# Fitting a nanobody to the strands of a TIGR03067 domain

An exposed β-sheet poses a mixed chemical problem: nonpolar side chains lie beside charged ones, and a binder has to cover the former without leaving the latter stripped of both water and partners. Our example is a TIGR03067 domain-containing protein from a Candidatus Rokubacteria bacterium, and the binder is a nanobody (VHH). Every structure and every effect on binding is computed, a judgment from a model's assessment of the interface rather than a measurement.

Target sequence: MSGARGLMLSSALLLFSCASLHSPVAIPNTQTLAGAWHGRVSGFAGHAMAVMTIADTGAYSGTMFLDAGDKPFQGAIVVVDSGRVRYQGTLGNGIVRLEQRGGTQVLRFVQDGGGGGASFSRPP

Starting nanobody: QVQLQESGGGSVQPGGSLTLSCAASGYTSSILLMGWFRQAPGKENEGVAAILPSTGDTTYADSVKGRFTISRDNAKDTVYLRMNSLKPEDTAIYYCASQTYDPVEKKLYRYWGQGTQVTVSS

Backbone model:
């Protein structure tokens, strides 16, 4: 291995950006997620801007902005065994993560099998 | 409740430019999204562009990408649609819209302006 590749330990400087991006935040119940969220839904059809509200029960509904007009979506967030959090509904099924990014919380839907998901934040 | 008022519509020759404005008033602190929709004669309403106020993220319909720009001023209560390289098929009534959250009722509401006409003709 050449020393230039060892000096590409500027990749070690990239560790700062990777290691410090997000901190996990616990989701003890769905009430902690209640309220308004906005962000993007991603998948095979590309990306769509979206708004969403989550009820205390974990039921969610929202709207994606698409070329042909708005498209509604809905589903539920459930807390399962060992405090794992999942979503299910018209956006698909997967895991839910809440992450702290600086002063902002980001709610992520990570679709089972990959290839899709969503990312939401709260308005200020 | 939120009130939206559009301005800046008018007639222009093909290739011309116009800028639409949308001023929001009322309970504007809960606006999650602002955007523009249009309806041409005999056609369905279609989304044109939208912006998320808190992040500045934008999205555009494919038919307007590269020609239209949505933006928001520092006051966050006004959005603009700068339309360049206008074509006859851009002729429509343009509507401003918002998605707004009511934290008491815990519901999303869509508010619309009254619309402003854009006509592109030779």
């Amino acid at each position: 291995m050449s020393g230039a590749r060892g000096l590409m330990l500027s990749s070690a400087l990239l560790l700062f950006s990777c290691a410090s991006l997000h901190s996990p935040v616990a989701i003890p119940n769905t009430q902690t997620l209640a309220g308004a969220w906005h962000g993007r839904v991603s998948g095979f059809a590309g990306h769509a801007m979206a708004v969403m509200t989550i009820a205390d029960t974990g039921a969610y509904s929202g709207t994606m902005f698409l070329d042909a007009g708005d498209k509604p979506f809905q589903g539920a967030i459930v807390v399962v065994d060992s405090g794992r959090v999942r979503y299910q509904g018209t956006l698909g099924n997967g895991i839910v993560r809440l992450e702290q990014r600086g002063g902002t919380q980001v709610l992520r839907f990570v679709q089972d099998g990959g290839g899709g998901g969503a990312s939401f934040s709260r308005p200020p | 409740q939120v009130q939206l008022q559009e301005s800046g519509g008018g007639s222009v020759q093909p290739g011309g430019s116009l800028t639409l404005s949308c001023a929001a008033s009322g309970y504007t602190s809960s606006i999650l999204l602002m955007g523009w929709f249009r309806q041409a004669p005999g056609k369905e309403n279609e989304g044109v562009a939208a912006i998320l106020p808190s992040t500045g993220d934008t999205t555009y319909a494919d038919s307007v990408k590269g020609r239209f720009t949505i933006s928001r001023d520092n006051a966050k209560d006004t959005v603009y649609l700068r339309m360049n390289s206008l074509k006859p098929e851009d002729t429509a009534i343009y509507y401003c819209a918002s998605q707004t959250y009511d934290p008491v009722e815990k519901k999303l509401y869509r508010y619309w302006g009254q619309g402003t006409q854009v006509t592109v003709s030779s």

Numbering is sequential along each chain and follows no antibody scheme. At the start, the binding loops (CDRs) cover target H38, M49 and V51, while framework F37 meets target F65. Binder D57 and R110 form salt bridges with target R40 and D70, respectively. Each design is made from, and compared with, the best so far, called the template.

## L33G

Replacing L33 in CDR1 with glycine lowers predicted affinity. The leucine rests against target M49 and V51, and without it the nanobody cannot be placed reliably. Glycine removes the side chain and loosens the backbone, and either could contribute. The template keeps L33.

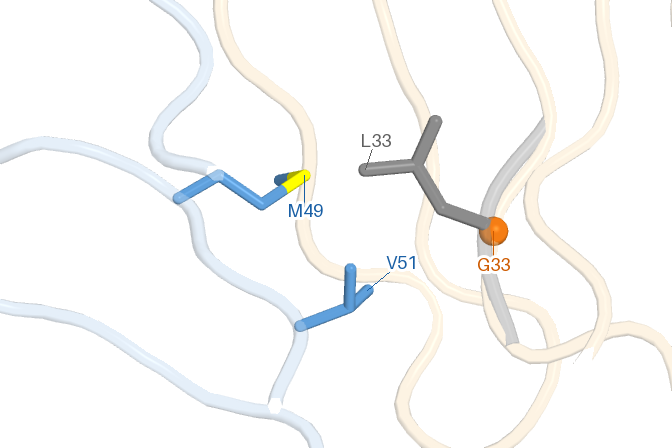
L33G laid onto the template's pose, with the old side chain in gray, the new residue in orange, and target M49 and V51 in blue. Dashes in these pictures mark polar contacts in a single prediction; the description keeps to bonds found in a majority of the models.

## L33S

Serine at the same position is predicted to impair binding, and the template stands. The binding mode is again uncertain. A small hydroxyl-bearing side chain probably cannot cover target M49 and V51 as leucine does.

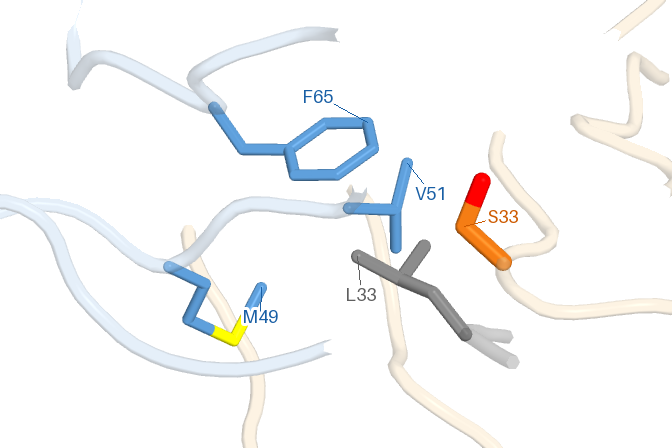
L33S with target M49, V51 and F65.

## L52A

Shortening L52 in CDR2 to alanine gives higher predicted affinity. Leucine lies against target H38, G39 and M49, whereas alanine only grazes H38 and M49. Binder L32 also loses its backbone hydrogen bond to target H38. These losses do not explain the gain, although a smaller residue might relieve crowding. L52A enters the template.

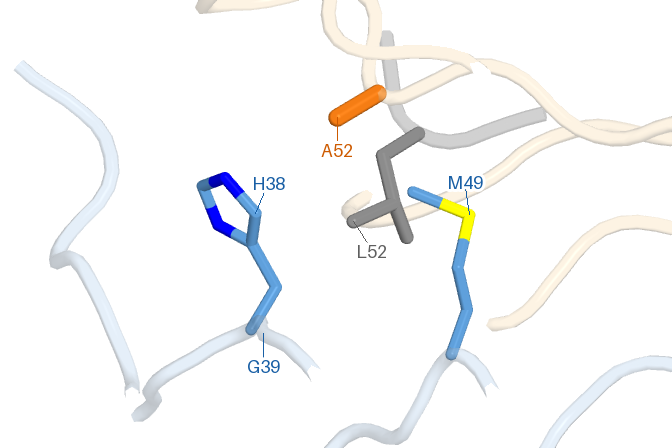
L52A beside target H38, G39 and M49.

## L32I

The CDR1 mutation L32I is inferior by the score and is dropped. Both isomers touch target H38, V51 and P123, so the contacts offer no explanation. Isoleucine branches closer to the backbone, which may suit this loop less well.

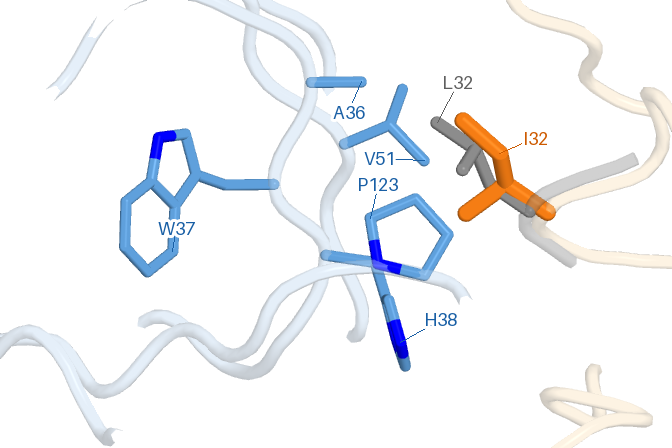
L32I among target A36, W37, H38, V51 and P123.

## R110Q

With glutamine in place of R110 in CDR3, predicted affinity is far lower. In the template, arginine leans on target F65 and pairs with target D70; the mutant has no dependable placement. Glutamine is shorter and neutral, so loss of the salt bridge is a likely cause. R110 stays.

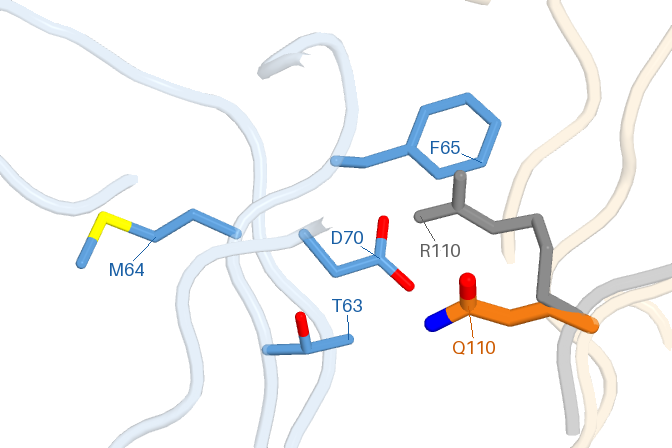
R110Q overlaid on the template's pose, near target T63, M64, F65 and D70.

## Q99N

Changing Q99 in CDR3 to asparagine is predicted to impair binding, and the mutation is not kept. Both amides contact target V51 and F65, and binder F37 even gains a contact with target G69. The cause is not evident from these contacts, though a side chain one methylene shorter may fit less snugly.

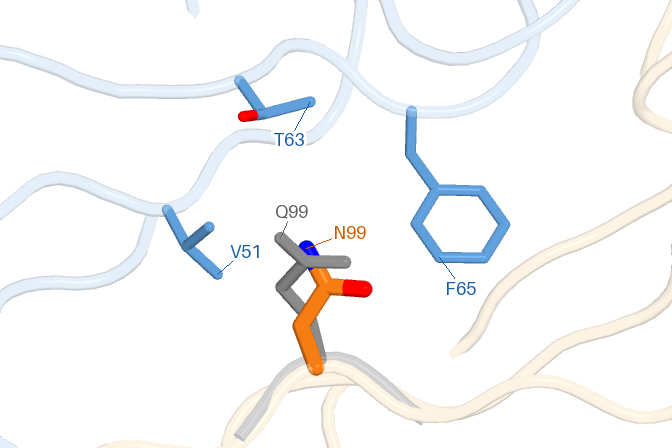
Q99N with target V51, T63 and F65.

## M34W

Tryptophan at CDR1 position 34 is far inferior by the score. The template's methionine, which is retained, only brushes target F65, yet the mutant yields no trustworthy complex. This position usually points into the nanobody's core, so a bulky indole may disturb the support beneath the loop.

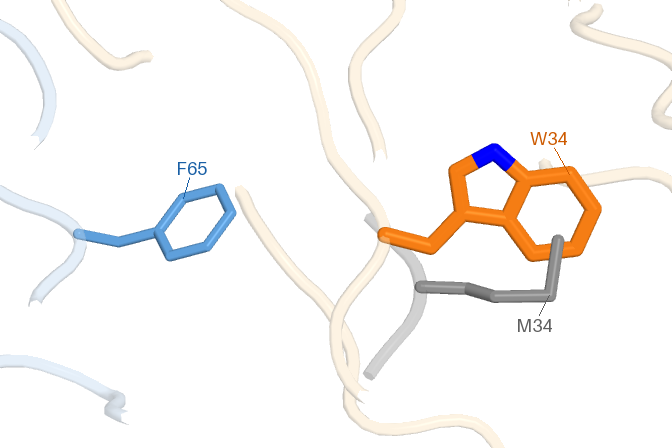
M34W near target F65.

## L33Y and Q99T

Combining L33Y in CDR1 with Q99T in CDR3 lowers predicted affinity greatly, and neither is carried forward. In the template, both positions touch target V51 and F65, and L33 also reaches target M49. The double mutant's orientation is unresolved. Tyrosine might crowd this shared patch or threonine might fall short of it, but the design cannot separate the two effects.

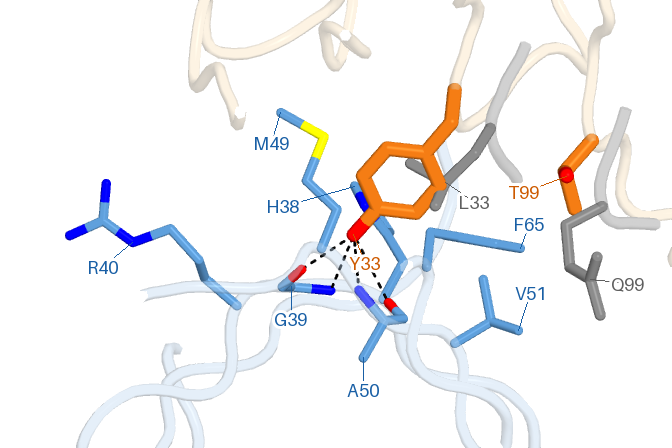
L33Y and Q99T, with target residues including H38, M49, V51 and F65.

## L33D

Aspartate at binder position 33 is predicted to impair binding severely. Leucine's contacts with target M49, V51 and F65 give way to an uncertain arrangement, plausibly because a carboxylate is costly to bury against nonpolar groups. Taken with glycine, serine and, less directly, tyrosine, this suggests a preference for a medium-sized hydrophobic residue. L33 remains.

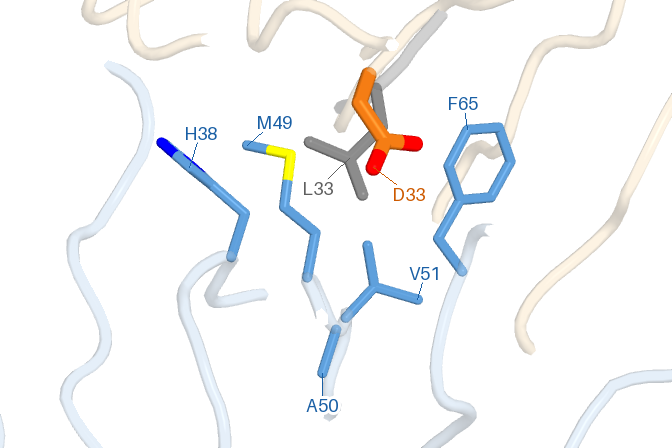
L33D superimposed on the template's pose, near target H38, M49, V51 and F65.

## T55I and T58V

The CDR2 pair T55I and T58V gives much lower predicted affinity and is discarded. T55 makes only glancing contact with target H38, while T58 forms a backbone hydrogen bond to target R40. No reliable complex emerges for the mutant. Valine keeps the same backbone groups, so the harm may be indirect, through loop shape, and either mutation could be responsible.

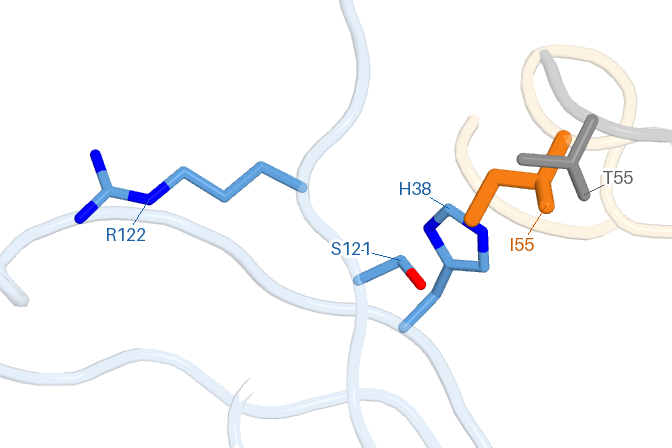
T55I laid onto the template's pose, with target H38, S121 and R122.

## D57F

Exchanging D57 in CDR2 for phenylalanine makes the design far inferior by the score. Aspartate pairs with target R40 and touches target M49, whereas the mutant cannot be positioned with confidence. The ring could in principle sit against methionine, but apparently does not make up for the small, charged residue. The template is unchanged.

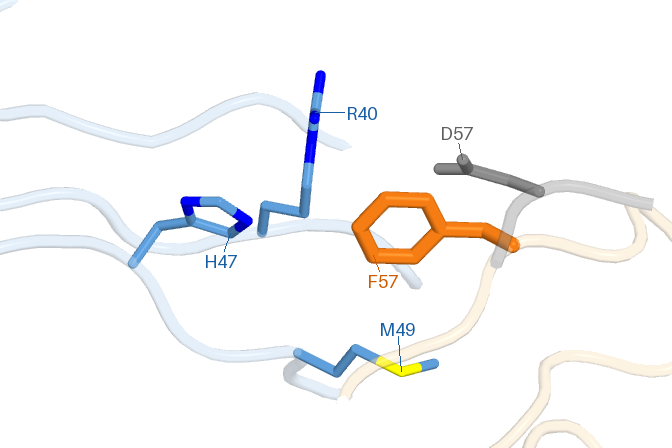
D57F beside target R40, H47 and M49.

## G35Y

Predicted affinity falls sharply when binder G35, at the end of CDR1, becomes tyrosine. Glycine lies just within reach of target F65, and with tyrosine the binding geometry is undetermined. The absence of a side chain may be what leaves room for the target's ring. Glycine is kept.

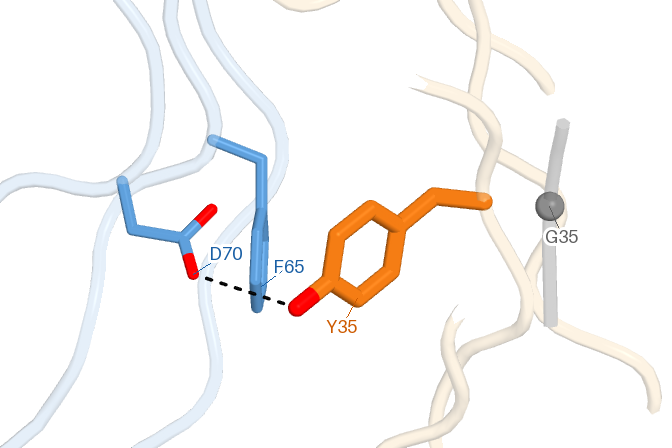
G35Y with target F65 and D70.

## S30R

S30R in CDR1 is predicted to impair binding greatly and is set aside. Serine has no consistent contact with the target, and the arginine design lacks a credible pose, so contacts cannot account for the result. A position off the interface is not necessarily free to change.

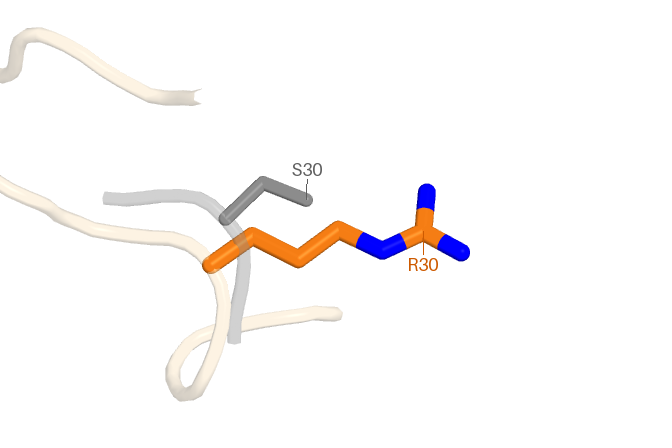
S30R, with no target residue close enough to be drawn.

## A97R and Q99I

Together, A97R and Q99I in CDR3 are predicted to improve binding, and both join the template. A97 touches target F65, while its replacement R97 forms a salt bridge with target D70. I99 keeps glutamine's contacts with target V51 and F65 but presents pure hydrocarbon. Added charge pairing and a better nonpolar match are both plausible, and neither mutation can be credited alone.

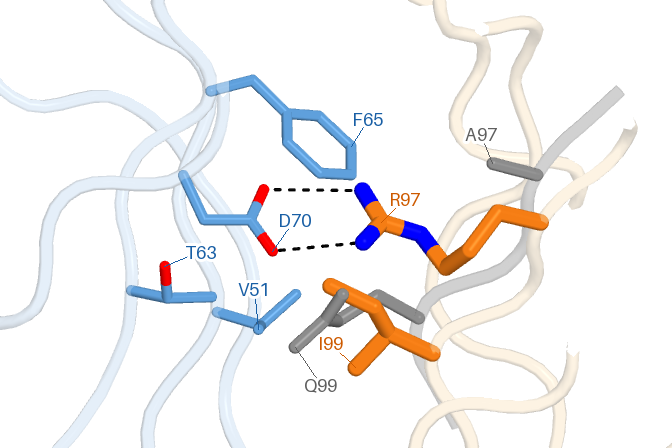
A97R and Q99I with target V51, T63, F65 and D70.

## L108F

Phenylalanine in place of L108 in CDR3 is superior by the score, making this design the template. Leucine covers target V51, M52 and T53; the ring covers V51 and M52 and reaches target A36 instead.

The pose also shifts. Binder L32 gains target H38 and loses V51, binder F37 meets target L66, and binder Y101 meets target P123. Binder S54 gives up its hydrogen bond to target H38, and binder D62 is no longer close to the like-charged target D67. The benefit may come from the broader side chain, the repositioning, or both.

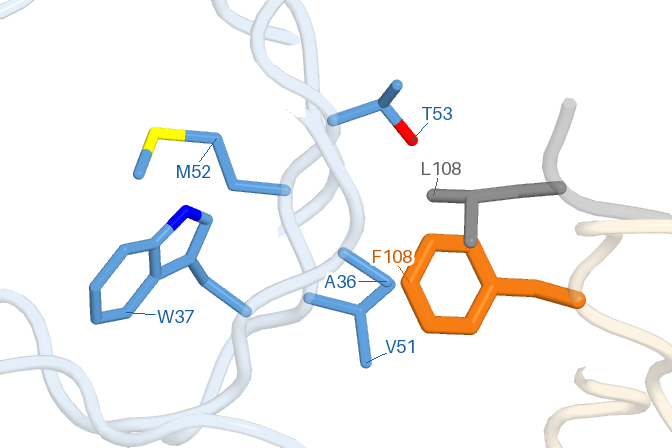
L108F among target A36, W37, V51, M52 and T53.

## I99T and F108L

Introducing I99T while reverting F108 to leucine lowers predicted affinity, so I99 and F108 stay. T99 retains target V51 but loses F65, and L108 touches target V51 and T53 rather than A36, V51 and M52.

As the pose moves, binder L32 gains target A36 and V51, and binder G47 forms a backbone hydrogen bond with target D67. However, three binder-to-target links disappear: F37 to L66, Y101 to P123, and a hydrogen bond from R110 to T63. Undoing L108F probably contributes, leaving threonine's own effect unknown.

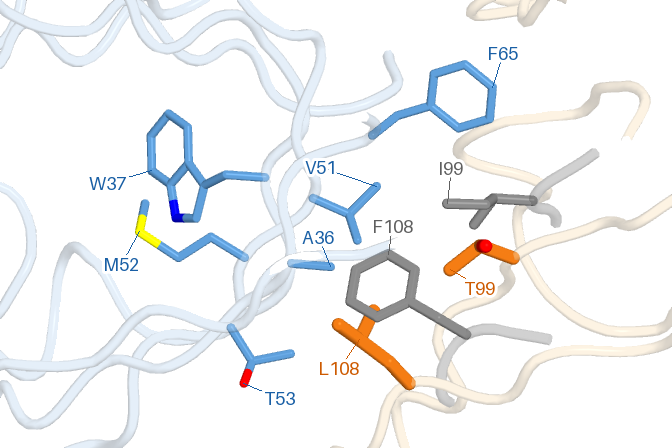
I99T and F108L with target A36, V51, M52, T53 and F65.

## A50L

Enlarging binder A50 in CDR2 to leucine raises predicted affinity, and the mutation is kept. Both residues contact target M49 and F65, but leucine probably fills the space beside them more completely. In the framework, G47 gains a backbone-to-backbone hydrogen bond with target D67, and A61 settles against that same residue. The gain comes despite lost binder-to-target contacts from F37 to L66, S54 to P124, and I99 to V51.

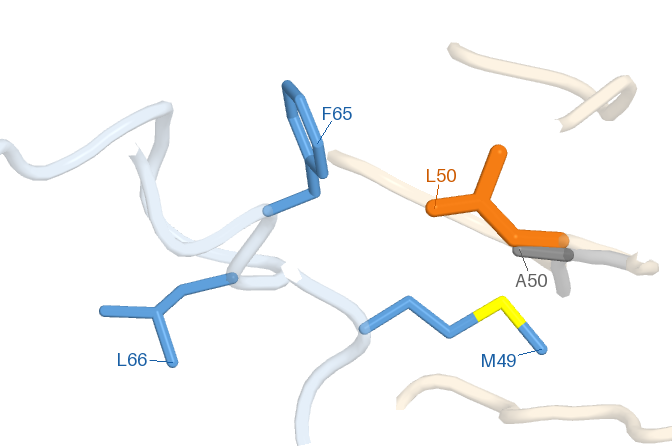
Binder A50L beside target M49, F65 and L66.

## The resulting nanobody

The best design overall carries A50L, L52A, A97R, Q99I and L108F. Its predicted affinity is far higher than the starting nanobody's, and its interface is modelled with confidence.

Final sequence: QVQLQESGGGSVQPGGSLTLSCAASGYTSSILLMGWFRQAPGKENEGVALIAPSTGDTTYADSVKGRFTISRDNAKDTVYLRMNSLKPEDTAIYYCRSITYDPVEKKFYRYWGQGTQVTVSS

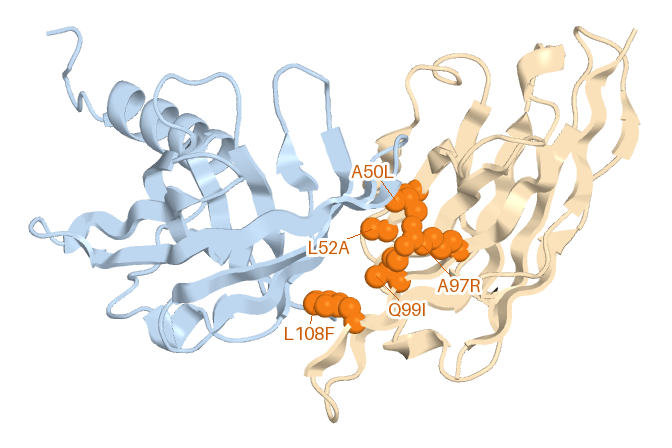
The whole final complex, with the target in pale blue, the binder in pale orange, and side chains that differ from the start as orange spheres.

## What this target wants from a binder

The predictions favor aliphatic side chains over target M49 and F65: binder L33 and L50 touch both, and I99 adds to the cover of F65. Nearby, they favor an aromatic ring at binder position 108, spanning target A36, V51 and M52. Binder L32 and Y101 extend the interface to target P123, with leucine preferred to isoleucine at 32.

Around this patch, the favored design offers polar partners. Binder R97 and R110 pair with target D70, while binder T58 and G47 make backbone hydrogen bonds to target R40 and D67, respectively. Aspartate is preferred to phenylalanine at binder position 57, although in the final model it rests on target M49 without its earlier salt bridge.

The predictions argue against tiny, polar or charged replacements for binder L33, glutamine at 110, asparagine at 99 and arginine at 30. They also reward bulk only in particular places: larger side chains are favored at binder positions 50 and 108, but alanine is preferred to leucine at 52, and large aromatics at 34 and 35 are strongly disfavored.